Mutating a minibinder against a CENP-V/GFA domain-containing protein

The target is a CENP-V/GFA domain-containing protein from Cellvibrionales: MSRRGRCLCGGVKIETSVGQCGLDICHCKNCQLQTGGPFAAFLALPLAELTLSGPLRRFDDNRTVSGNVVERFFCERCGSPCYVRVQRAPNTAYVFSGLFDETDDLSPKGHGWTSQKHQWVEIREDEPQFDVDPGLYPE

The starting minibinder is: SLRERFEPVANTDIDAAIRVLEEAPDNPIAQDALALLKHLRDKGKYRPDSPRDQQALRWVSDRYLPLLQ

All structures and binding effects described here are computed, and none is measured.

What does Q55W+W59Y, in the binder's fourth helix, do to the starting design? The variant is predicted to bind worse, so the start remains the baseline. W55 rests on target P128, whereas Q55 lay against target F130. Y59 keeps the tryptophan's hydrogen bond to target D24 but loses target H111, G112 and F130. Reduced packing around F130 may be the cost, though the two mutations cannot be judged separately.

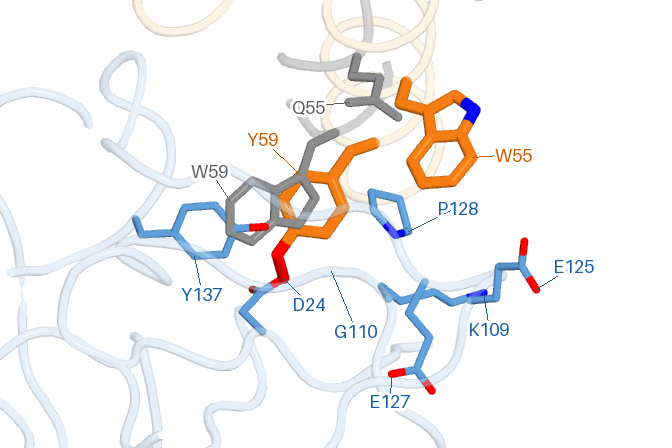
Q55W+W59Y, with old side chains in gray, new ones in orange and target residues, including D24, P128 and Y137, in blue. Each close-up shows one of several predicted models, with close polar atoms joined by dashes; the description keeps to bonds found in a majority of the models.

How does I29M, in the third helix, compare? Predicted binding is about the same, and the baseline stays. Methionine keeps the contact with target P46 and also reaches target N91, which gains a hydrogen bond from binder Q31. Either hydrophobic side chain seems adequate here.

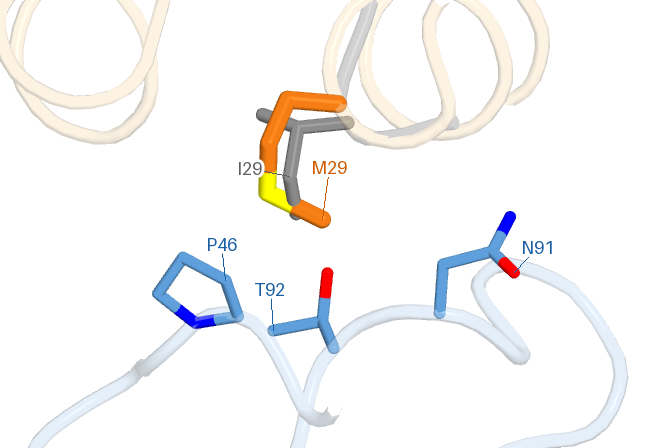
I29M beside target P46, N91 and T92.

What follows from R63E+Y64A? This design is predicted to bind far worse and cannot be placed reliably on the target. In the baseline, R63 forms a salt bridge with target D24 and hydrogen bonds to target Y94 and the L136 backbone, while Y64 hydrogen bonds to target T92. Glutamate would probably repel D24, and alanine has no hydroxyl to offer T92.

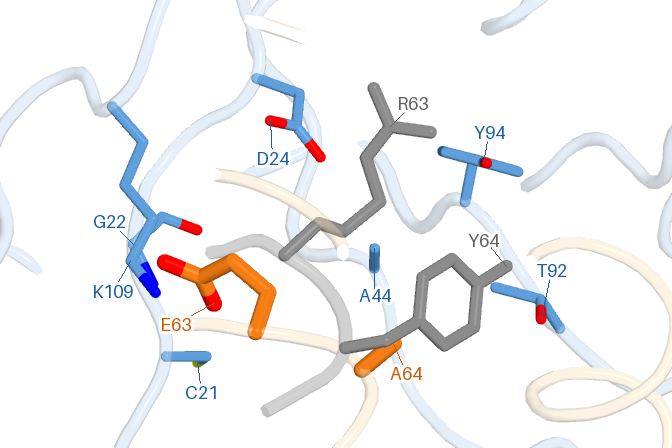
R63E+Y64A laid onto the baseline's pose, near target D24, T92 and Y94.

Does A35G change anything? Yes, it is predicted to bind worse. Both alanine and glycine only graze target R88, but elsewhere binder H39 loses its hydrogen bond to the target P134 backbone, and binder W59 loses its bond to target D24 and its contact with G110. Glycine's flexibility may unsettle the third helix.

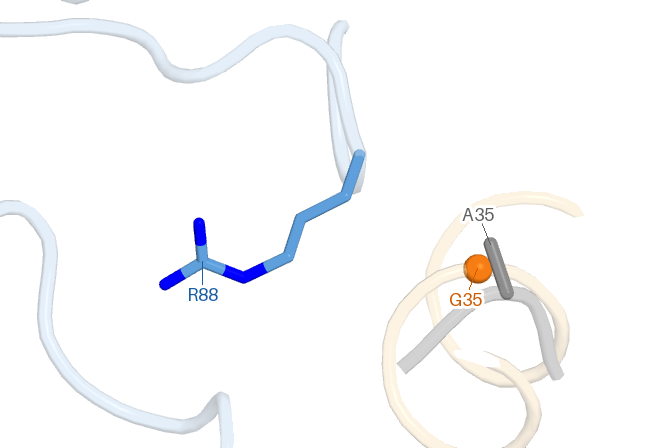
A35G next to target R88.

What happens with R63I+L67M? Binding is predicted to be far worse, and no dependable complex emerges. Isoleucine cannot reproduce the arginine's salt bridge to target D24 or its hydrogen bonds. That seems a likelier cause than exchanging leucine for methionine beside target P46, but this step does not separate them.

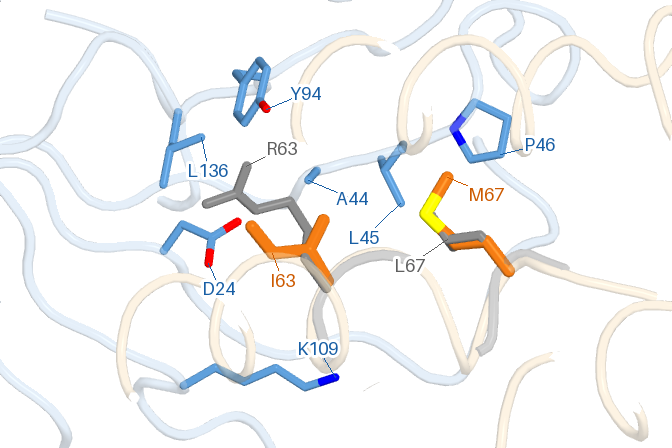
R63I+L67M superimposed on the baseline's pose, with target D24, P46 and Y94.

How does the third helix take L36D? The variant is predicted to bind better and becomes the baseline. Leucine lay against target R88 and L136, whereas aspartate forms a salt bridge with R88. Binder A35 now also packs against that arginine, although hydrogen bonds from binder H39 to R88 and binder Y64 to target T92 disappear. Pairing the arginine's positive charge apparently outweighs those losses.

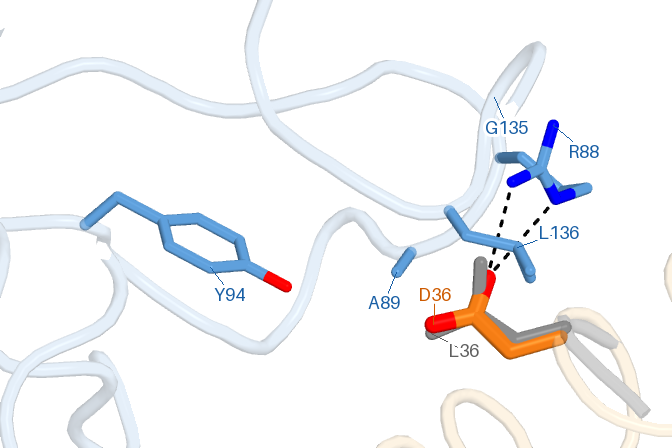
L36D among target R88, Y94 and L136.

With D36 in place, what does H39Y do? It leaves predicted binding essentially unchanged and is not kept. Both rings lie against target R88 and G135. Histidine hydrogen bonds to the backbone of target P134, while tyrosine packs against that residue, which looks like an even trade.

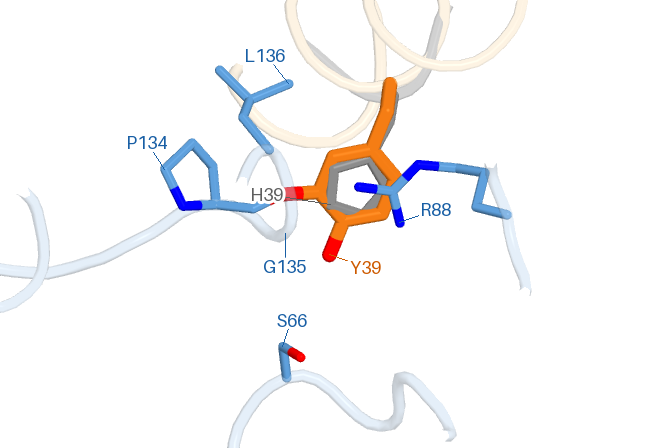
H39Y with target R88, P134 and G135.

And what of the pair H39Y+R63L? It is predicted to bind far worse. Y39 makes the same contacts as in the previous step. L63 touches only target Y94, giving up the salt bridge to D24, the packing against A44 and the hydrogen bonds, while binder W59 gains a contact with target L136. Since H39Y alone is neutral, suspicion falls on R63L.

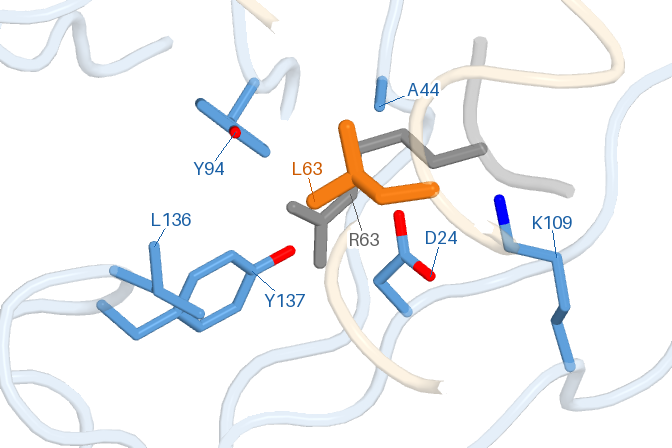
R63L near target D24, A44 and Y94.

What does R63L do by itself? Again the design is predicted to bind far worse, this time without a trustworthy placement on the target. Replacing the arginine is therefore enough to cause a large loss. Leucine suits a helix, but presumably cannot stand in for a long, charged side chain that links target D24, Y94 and the L136 backbone.

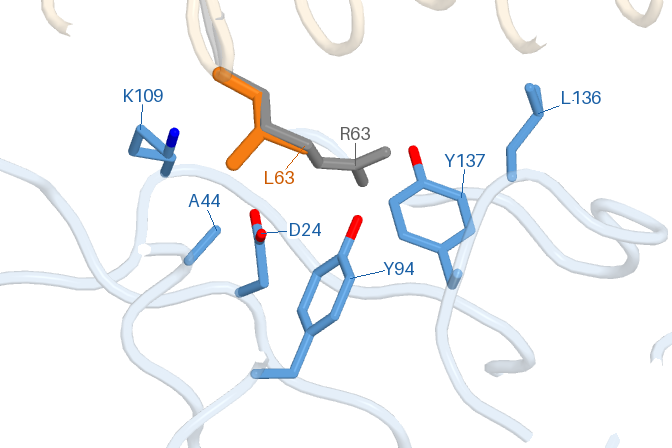
R63L laid onto the baseline's pose, with target D24, Y94 and L136.

How does R52Q, earlier in the fourth helix, fare? It is predicted to bind worse. R52 forms a salt bridge with target D131, hydrogen bonds to the V132 backbone and lies against F130. The shorter, neutral glutamine merely brushes target Q129 and F130, suggesting that this site rewards both reach and positive charge.

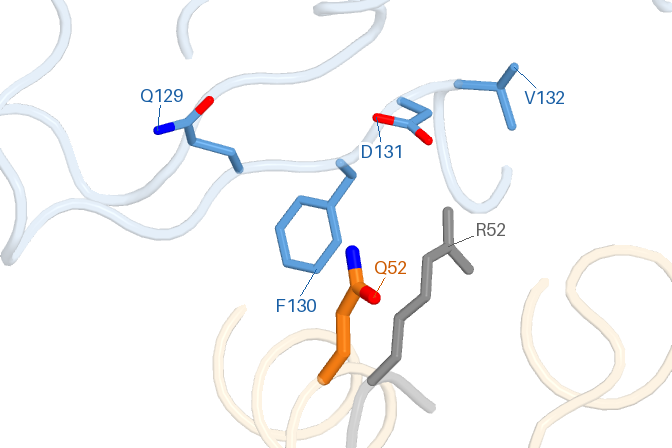
R52Q alongside target Q129, F130, D131 and V132.

What is the effect of D36Q? The prediction is worse binding. Glutamine finds a hydrogen bond to target Y94, but the salt bridge to target R88 goes, as does binder A35's packing against it. This supports the idea that position 36 benefits from negative charge more than from polarity alone.

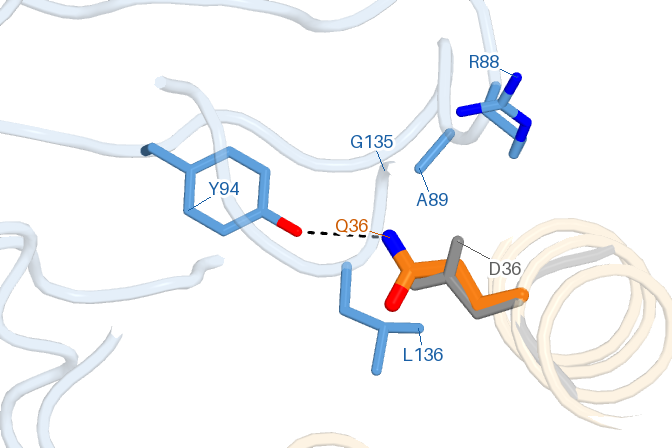
D36Q with target R88 and Y94.

Where does P28V+H39F leave the design? It is predicted to bind worse than the baseline. V28 still touches target N91 but lacks the hydrogen bond made by the proline's backbone. F39 packs against target R88, P134 and G135 without histidine's hydrogen bond. Tyrosine made that same trade harmlessly, which hints at P28V as the cause without isolating it.

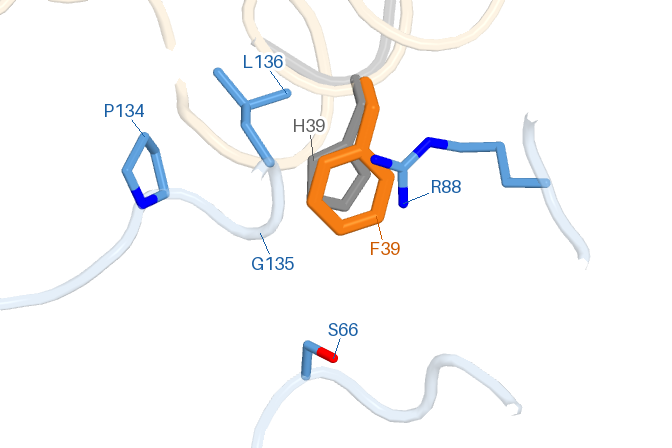
H39F beside target R88, P134 and G135.

What comes of A35Y+W59N? Far worse binding is predicted, with no reliable arrangement of the two chains. W59 spreads across target D24, K109, G110, F130 and Y137, a surface that asparagine is probably too small to cover. Tyrosine may also crowd target R88 where alanine fitted, so either mutation could be responsible.

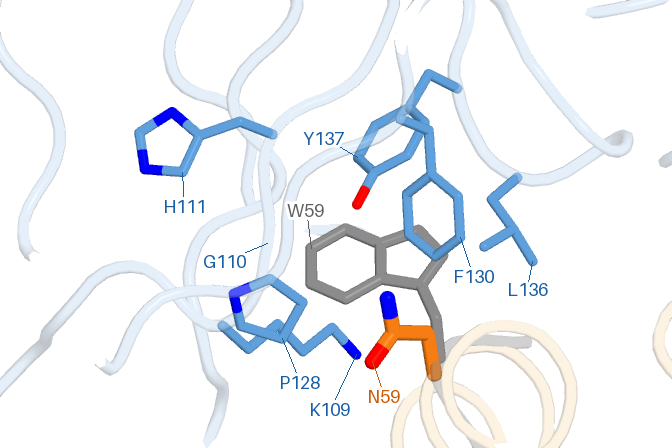
W59N among target K109, G110, F130 and Y137.

How does the single mutation P28D turn out? The variant is predicted to bind worse. Like valine, aspartate stays against target N91 but loses the backbone hydrogen bond to it. Because unlike side chains share this loss, proline's rigidity may help position the binder's backbone.

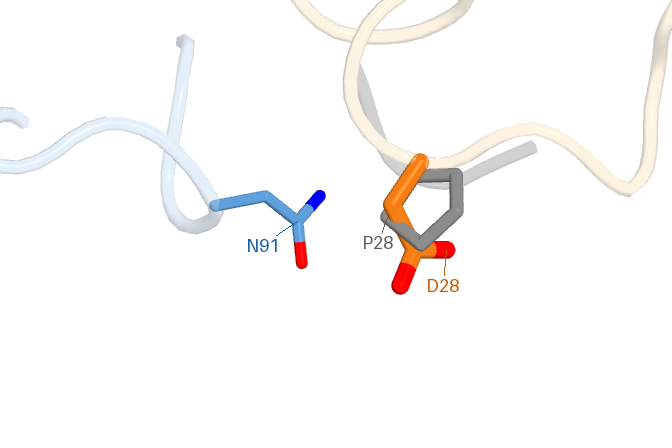
P28D next to target N91.

What about D36L+L67F? Together they are predicted to bind worse. Leucine at 36 touches target R88 without a salt bridge, and binder A35 loses its packing there. F67 extends from target P46 to V18 and E49, binder W59 gains target L136, and binder Y64 regains its hydrogen bond to target T92. Given the earlier results at 36, the missing charge pair probably outweighs these additions.

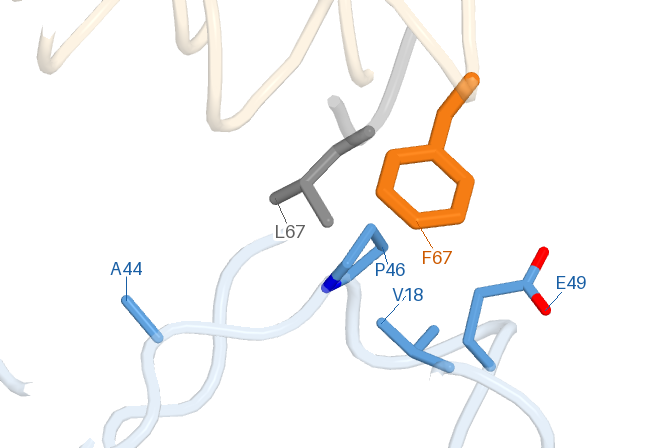
L67F near target V18, P46 and E49.

What does A35V+R63F bring? It is predicted to bind far worse, and its position on the target is uncertain. Phenylalanine offers bulk but cannot pair with target D24 or donate the arginine's hydrogen bonds, consistent with the other replacements of R63. Any added cost of a branched valine beside target R88 is unknown.

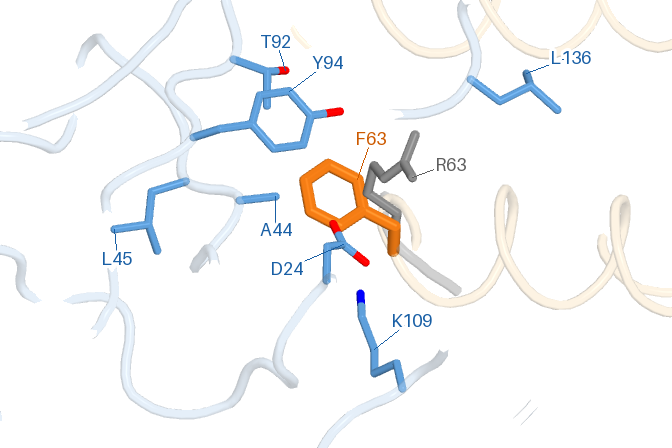
R63F superimposed on the baseline's pose, with target D24, A44 and Y94.

How do two alanine sites respond to A35L+A56T? Predicted binding is far worse, and the complex cannot be modelled with confidence. In the baseline, A35 sits against target R88 and A56 against target F130. Larger side chains may not fit these close approaches, and threonine is also less favorable in a helix, but neither mutation is tested alone.

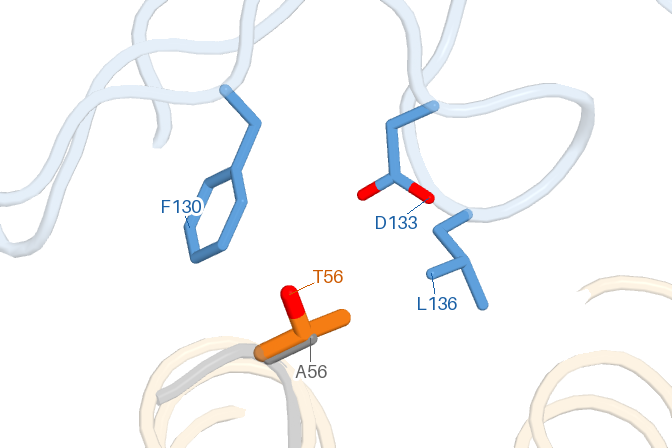
A56T laid onto the baseline's pose, near target F130, D133 and L136.

What results from W59Y+L67F? This pair is predicted to bind better, and both mutations join the baseline. Y59 keeps the tryptophan's packing partners and adds hydrogen bonds to target D24 and Y137, while F67 keeps target P46 and reaches V18. A hydroxyl-bearing ring plausibly suits the partly polar first site, and a larger hydrophobic ring the second. Each mutation appeared earlier in a pair predicted to bind worse, so the accompanying residues seem to matter, and neither earns sole credit.

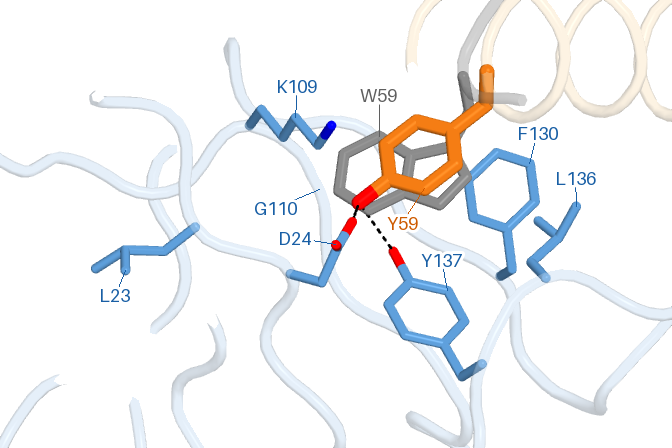
W59Y among target D24, K109, F130 and Y137.

On this baseline, what does L40W do? It is predicted to bind far worse and is dropped. Leucine only skims target P134, and tryptophan does no more with target G135, while binder Q55 loses its contact with target F130. These small changes do not explain so large an effect.

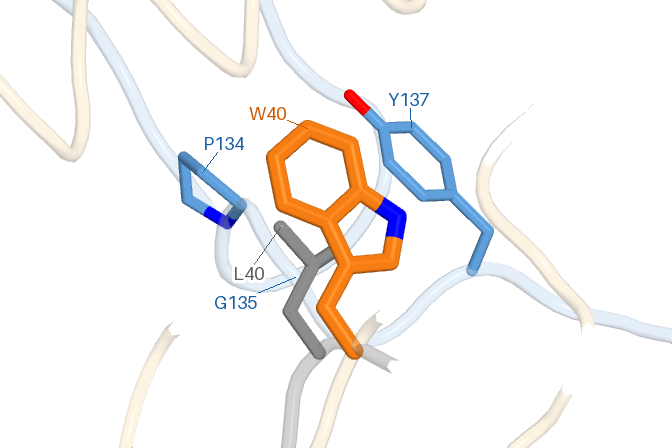
L40W beside target P134, G135 and Y137.

The best design overall carries L36D+W59Y+L67F, has a confidently modelled interface and is predicted to bind far better than the start: SLRERFEPVANTDIDAAIRVLEEAPDNPIAQDALADLKHLRDKGKYRPDSPRDQQALRYVSDRYLPFLQ

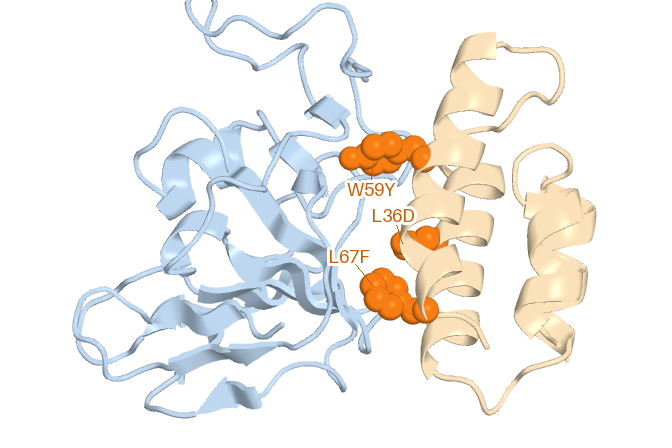
The whole final complex, with the target in pale blue, the binder in pale orange and the side chains of L36D+W59Y+L67F as orange spheres.

The predictions favor a binder whose third and fourth helices match this target's charges. Binder R63 is the clearest case, pairing with target D24 and hydrogen bonding to Y94 and the L136 backbone, and every variant lacking it is predicted to bind far worse. Arginine is also favored at 52, opposite target D131, as is aspartate at 36, opposite target R88.

Around these charges, the favored combination is tyrosine at 59, bonding to target D24 and Y137, with phenylalanine at 67 against target V18 and P46. Proline is preferred at 28, while methionine at 29 and tyrosine at 39 are tolerated. Binder D32 hydrogen bonds to target N91 and T92, but its importance is untested. The predictions argue against neutral replacements for the salt-bridging residues, glycine at 35 and tryptophan at 40. Less certainly, since the evidence comes from paired mutations, they also discourage enlarging A35 and A56 or giving up the aromatic ring at 59.